Interface mutations in a nanobody designed against cyclic diguanosine monophosphate-binding protein

The target was cyclic diguanosine monophosphate-binding protein: MTDSHAERRRFKRIAFDAKTDVKQGDNSWKVQLVDLSLKGLLIEKPERWSADPAQPFEVDIRLSSDVHVKMDVEMTHDHNQQLGFVCRHIGLESISHLRRLIELNLGDPAELDRELAALIEL

The starting nanobody, numbered sequentially rather than by an antibody scheme, was: EVQLVESGGGLVKPGGSLRLSCAASGFTDIPLAMAWFRQAPGKEREFVSAILDDGRTHYADSVKGRFTISRDNAKNSLYLQMNSLRAEDTAVYYCAALILRRVGDLYQMVGVWGQGTLVTVSS

Predicted starting complex, target first:
């Protein structure tokens, strides 16, 4: 039980537990991550969601004690109590952290395929 | 702008080999990744293989051990060596690249696709 598959599963679980803040102007929401990739993210819709979906959002995700991913995002869909966002702008540090996440999941071809397809189909 | 053009597709018998090429032009920066995808009739496009900017490679389980991706930076070209071909490998094969476009102090990730090359594996 100490193979790369077990390591990847633990890291992925930490990412989904990650403290995530979504901001728009003066509004801020603490949200539950559903999915995270280099393309963007999927969250559970907060109960008191009052954002303007046509305007950009800022996202700050703490993946671990010393790893942050910050993105400027746009909302792409609101469906089944979930909100989807696509990354529009990102810094090199955040790209590096997300790329490392993909590397740690290399033992799962379906996950890697989804990440690469999502990034290239942007 | 960036363009990708595939070649090398064709008809081959099961157990045979083909080598696909992708000529890339218009890059201003090295792409984060280059990849091959394929789409069989009536199916969704699926990932085949990728090579990252640092040279690491990735393969779908269905092609591991049979296909080899490579890149020639001097020729700005991507290749897919396909061996031990099977009928289920029949598809249109697409070259794709993930590039970074600078926007002020940040970056935008952009996907670029070729038009595809047909591979048919049949007796």
């Amino acid at each position: 039980m100490t193979d790369s598959h077990a390591e990847r599963r633990r890291f992925k679980r930490i990412a989904f537990d990650a403290k995530t803040d979504v901001k728009q102007g003066d509004n801020s929401w603490k949200v539950q991550l559903v999915d995270l990739s280099l393309k963007g993210l999927l969250i559970e819709k907060p109960e008191r969601w009052s954002a303007d979906p046509a305007q950009p959002f800022e996202v700050d995700i703490r993946l671990s004690s010393d790893v942050h991913v910050k993105m400027d995002v746009e909302m792409t869909h609101d469906h089944n109590q979930q909100l989807g966002f696509v990354c529009r702008h990102i810094g090199l540090e955040s790209i590096s952290h997300l790329r490392r996440l993909i590397e740690l999941n290399l033992g799962d071809p379906a996950e890697l395929d989804r990440e690469l397809a999502a990034l290239i189909e942007l | 702008e960036v363009q990708l053009v595939e070649s090398g597709g064709g008809l081959v018998k099961p157990g045979g080999s083909l080598r696909l090429s992708c000529a890339a032009s218009g890059f201003t920066d090295i792409p984060l990744a280059m990849a091959w995808f394929r789409q069989a009739p009536g199916k969704e496009r699926e990932f085949v293989s990728a090579i990252l900017d640092d040279g690491r490679t990735h393969y779908a389980d269905s092609v591991k051990g049979r296909f080899t991706i490579s890149r020639d930076n001097a020729k700005n070209s991507l290749y897919l060596q396909m061996n031990s071909l099977r009928a289920e490998d029949t598809a249109v094969y697409y070259c794709a690249a993930l590039i970074l476009r600078r926007v002020g102090d940040l970056y935008q990730m952009v996907g670029v696709w070729g038009q595809g090359t047909l591979v048919t594996v049949s007796s």

All structures and effects on binding were computed from a model's assessment of the interface, and none was measured.

The first candidate combined L52E and H58Y in CDR2, where Leu52 grazed target Arg99 and His58 lay against target Leu112. It ranked worse than the starting design, which remained the reference. No reliable pose emerged to show what the new side chains did.

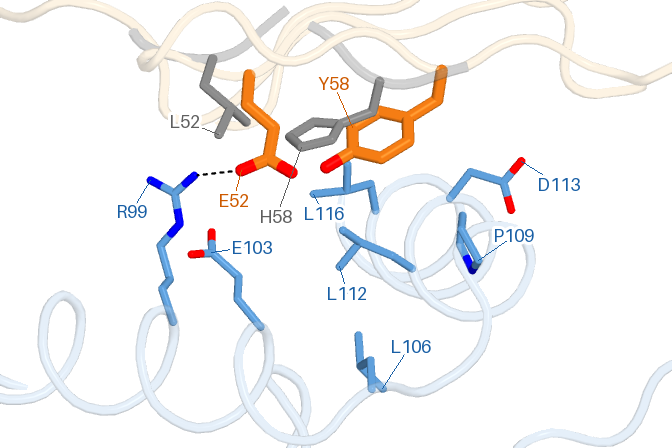
L52E and H58Y near target Arg99, Leu112 and Asp113, with old side chains in gray, new ones in orange and target residues in blue. In every panel, a dashed line is a polar contact in that particular model; some don't hold up in repeat predictions, and the text doesn't count them.

L52E was then made alone, replacing the leucine beside target Arg99. It was predicted to diminish binding, and the complex could not be modelled with confidence. An acid near the arginine was apparently not enough in this background.

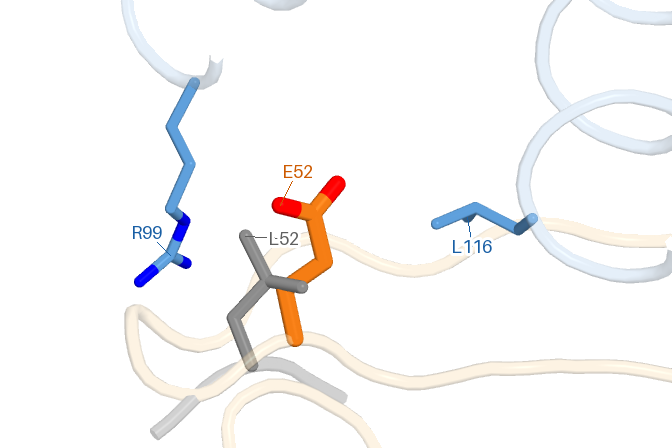
L52E beside target Arg99 and Leu116.

A50L enlarged a CDR2 alanine that only just reached target Leu116. The candidate ranked about level with the reference and was not kept. Leu50 rested on target Asp113 and Leu116, but binder His58 lost its contact with target Leu112, which may have offset the gain.

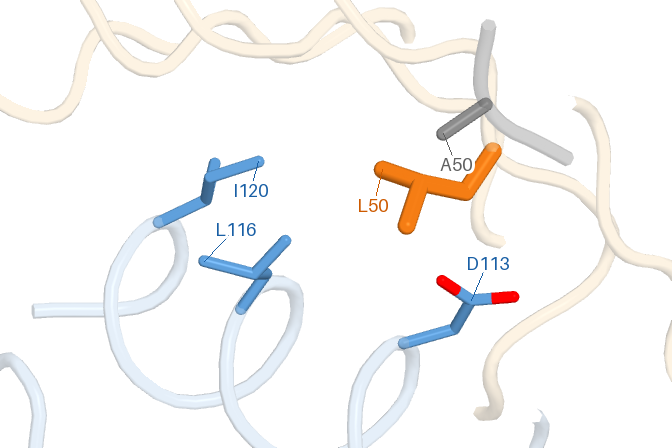
A50L with target Asp113, Leu116 and Ile120.

D53E was paired with G111R. Asp53 in CDR2 formed a salt bridge with target Arg99, and Gly111 in CDR3 brushed target Leu119 and Ile120. This candidate was expected to be a weaker binder. Its pose was uncertain, although a long, charged arginine might suit those hydrophobic neighbours poorly.

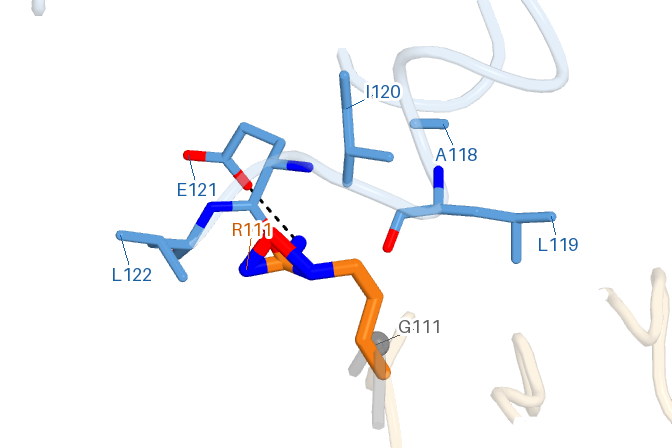
G111R near target Leu119, Ile120 and Glu121.

D53T put a neutral, branched residue in place of the aspartate bridging to target Arg99. The mutation was expected to hurt. No dependable structure resulted, but threonine cannot form a salt bridge, so the missing charge may have contributed.

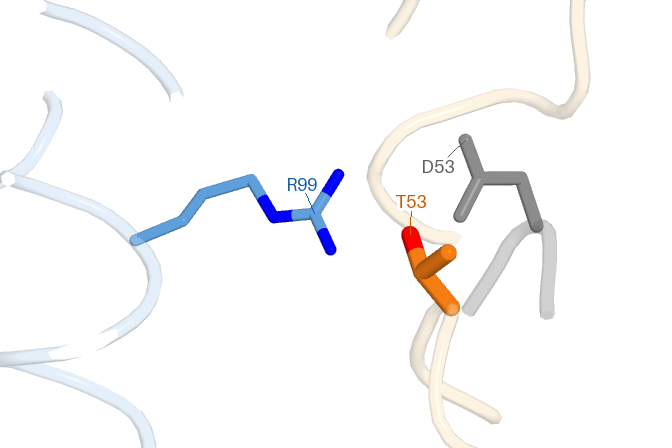
D53T next to target Arg99.

In CDR3, Q108E and M109V changed two lightly engaged residues, with Gln108 skimming target Arg88 and Met109 just reaching target Leu38 and Ile90. The pair ranked worse. With no trustworthy pose, the contacts offered no explanation.

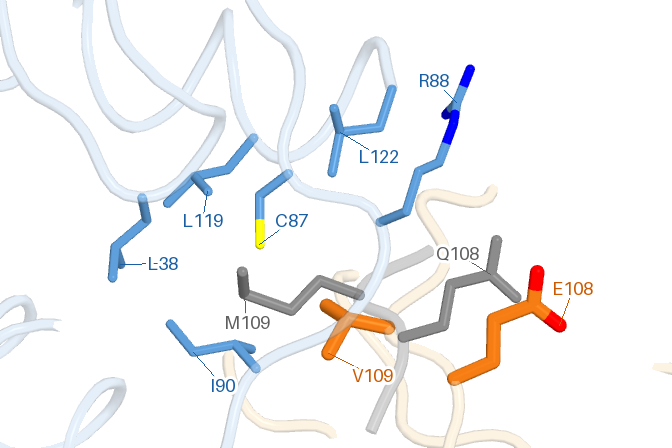
Q108E and M109V laid onto the reference pose, near target Leu38, Arg88 and Ile90.

The next candidate carried A35D and D54L. Ala35 in CDR1 lightly touched target Ile120, while Asp54 in CDR2 formed a salt bridge with target Arg99 and lay near the like charge of target Glu103. Together they were predicted to diminish binding, and the arrangement of the complex was unclear. A charge beside isoleucine, the removal of the salt bridge, or both could have been responsible.

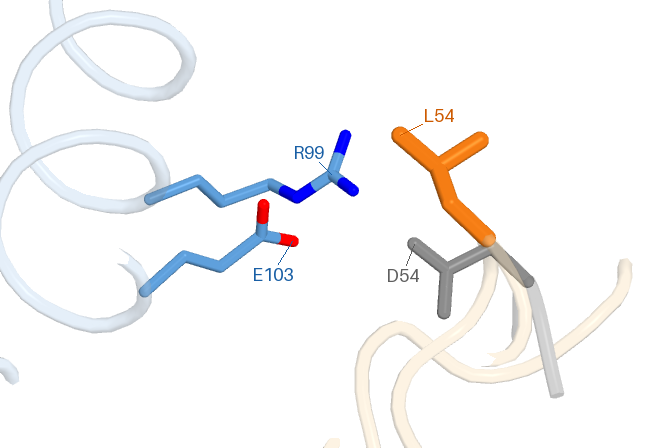
D54L with target Arg99 and Glu103.

D53E on its own lengthened the acid paired with target Arg99 by one methylene group. It ranked worse and gave no reliable pose. Since both glutamate and threonine fell short, the position seemed to need aspartate's short reach as well as its charge.

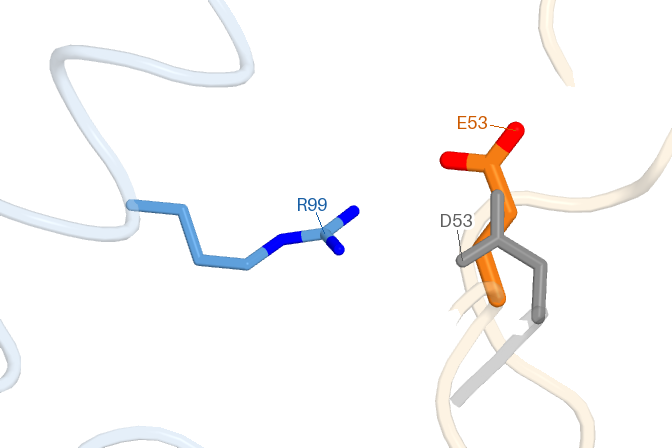
D53E beside target Arg99.

L98F and Q108E were combined in CDR3, where Leu98 packed against target Leu119 and Gln108 made marginal contact with target Arg88. The result was expected to be a weaker binder and could not be placed confidently. The rigid phenyl ring may have crowded the target helix, but L98F was never tested alone.

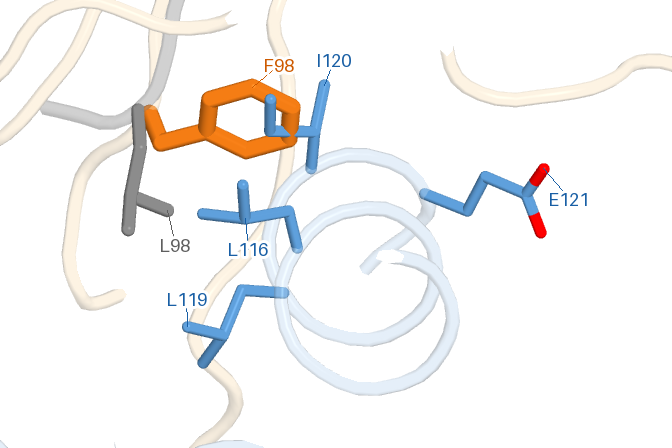
L98F laid onto the reference pose, near target Leu116, Leu119 and Ile120.

Q108P introduced proline where the glutamine grazed target Arg88. This was expected to hurt, and the starting design stayed the reference. The pose was unresolved, but proline restricts the backbone and may have distorted CDR3 next to binder Tyr107, whose main chain was hydrogen-bonded to that of target Ile90.

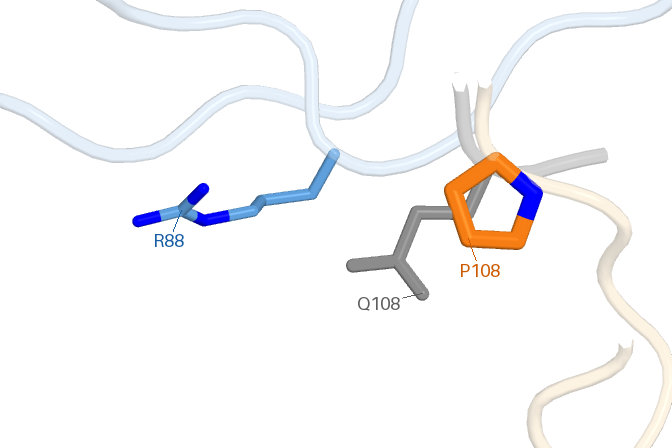
Q108P laid onto the reference pose, beside target Arg88.

A50L and L52E were next made together, replacing the CDR2 residues that lightly touched target Leu116 and Arg99, respectively. The combination was predicted to boost binding greatly and became the reference. Leu50 packed against target Asp113, Leu116 and Ala117. Glu52 formed a salt bridge with target Arg99 and lay against target Leu116 and Asp113, despite the latter's like charge. The binder gave up the salt bridge from Asp54 to target Arg99, along with the contacts of Phe47 with target Asp113 and His58 with target Leu112. Neither mutation had helped alone, so the gain depended on both. The leucine's packing plausibly settled CDR2 where the glutamate could reach the arginine.

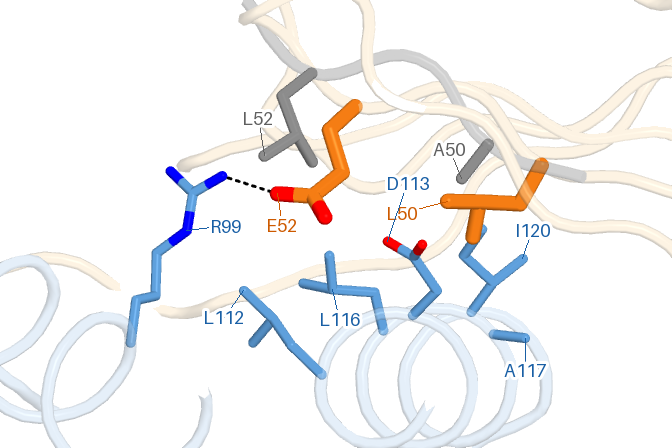
A50L and L52E with target Arg99, Asp113, Leu116 and Ala117.

H58Y was added to this reference, in which His58 contacted target Ala110 and Asp113. The candidate ranked better and became the reference in turn. Tyr58 kept both contacts and also reached target Arg114, suggesting that the larger ring covered more of the helix surface. The same mutation had been part of the lower-ranked first candidate, which lacked Leu50.

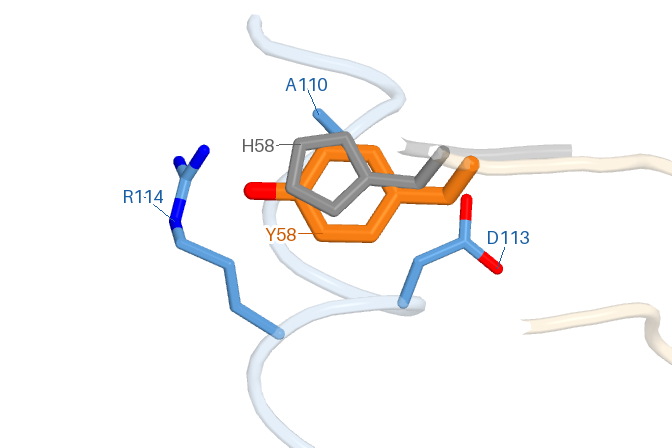
H58Y with target Ala110, Asp113 and Arg114.

L50W further enlarged the residue lying on target Asp113, Leu116 and Ala117. The candidate was expected to be a far weaker binder, and no credible pose was found. A space that accommodated alanine or leucine was probably too small for an indole ring.

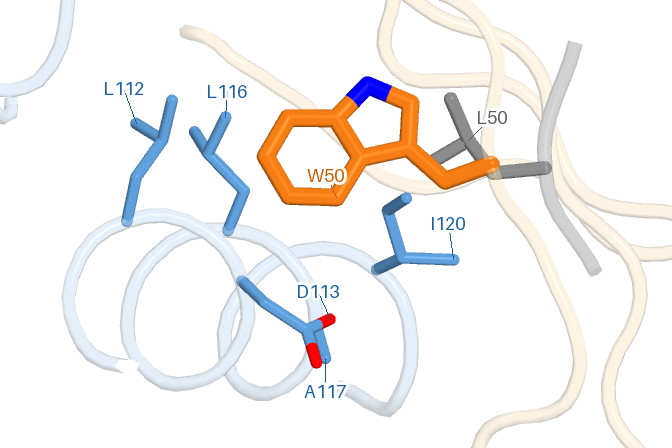
L50W near target Asp113, Leu116 and Ala117.

A97I and L106I placed two isoleucines in CDR3, where Ala97 scarcely met target Ile120 and Leu106 rested on target His89 and Ile90. They ranked far worse, leaving the binding geometry undetermined. Extra bulk at position 97 or branching nearer the backbone at position 106 could have disturbed the loop, but the two were not separated.

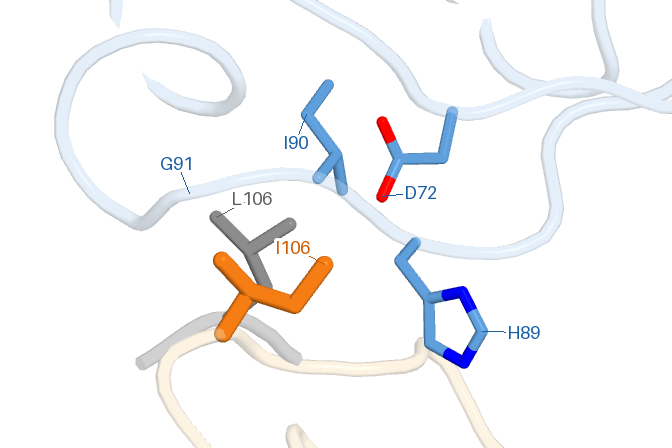
L106I near target His89 and Ile90.

Y107Q was combined with G111Y. Besides its backbone hydrogen bond to target Ile90, Tyr107 leaned on target Leu92, while Gly111 brushed target Ile120. The pair was predicted to diminish binding sharply and yielded no reliable structure. Loss of aromatic packing and crowding at the former glycine were both possible causes.

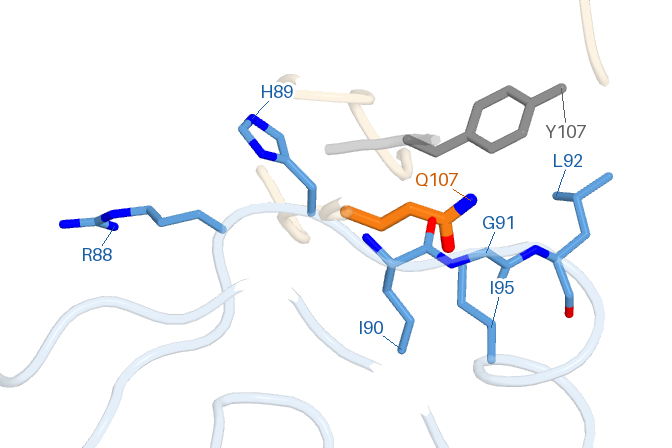
Y107Q laid onto the reference pose, near target Ile90, Leu92 and Ile95.

Q108E was tested singly, at a glutamine now in slight contact with target Arg88 and His89. Predicted binding was essentially unchanged, and the mutation was not kept. Glu108 touched the same residues just as lightly and formed no salt bridge. This hinted that M109V and L98F had been the costly members of their pairs, though those were made on a different reference.

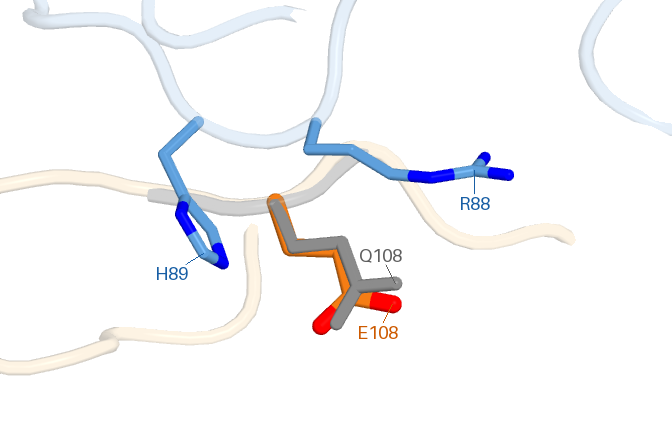
Q108E beside target Arg88 and His89.

The best design overall carried A50L, L52E and H58Y, ranked far better than the start and had a confidently predicted interface: EVQLVESGGGLVKPGGSLRLSCAASGFTDIPLAMAWFRQAPGKEREFVSLIEDDGRTYYADSVKGRFTISRDNAKNSLYLQMNSLRAEDTAVYYCAALILRRVGDLYQMVGVWGQGTLVTVSS

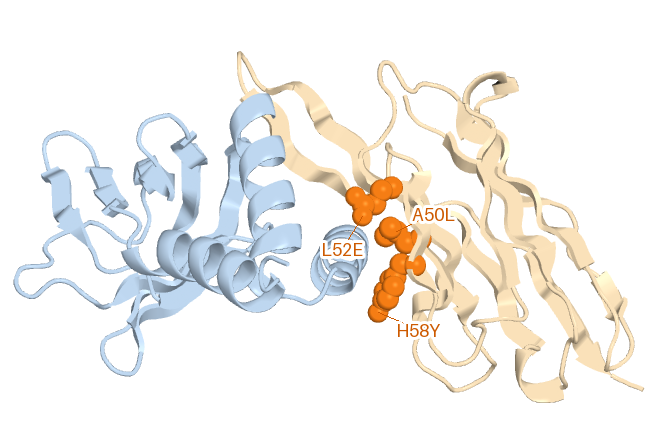
The whole final complex, with the target in pale blue, the binder in pale orange and the side chains from A50L, L52E and H58Y as orange spheres.

Taken together, the predictions favored hydrophobic cover for the target's helical Leu116, Ala117, Leu119 and Ile120. This came from binder Ala33, Leu50, Leu98 and Met109, together with framework Phe37, Phe47 and Trp113. Position 50 was best served by a medium-sized aliphatic side chain accompanied by glutamate at 52, and with that pair in place tyrosine was preferred to histidine at 58. Nearby charges were matched, with binder Glu52 and Asp53 bridging to target Arg99 and binder Arg56 to target Glu103. In CDR3, the aliphatic Leu100, Val103 and Leu106 and the aromatic Tyr107 covered target His89, Ile90, Leu92 and Ile95, supported by a backbone hydrogen bond.

The predictions disfavored tryptophan at binder position 50, Glu52 without Leu50, glutamate or threonine in place of Asp53, and proline at 108. Paired mutations involving binder Ala35, Asp54, Ala97, Leu98, Leu106, Tyr107, Met109 or Gly111 also ranked worse, so the safer choice was to keep those residues, although their individual roles were not isolated.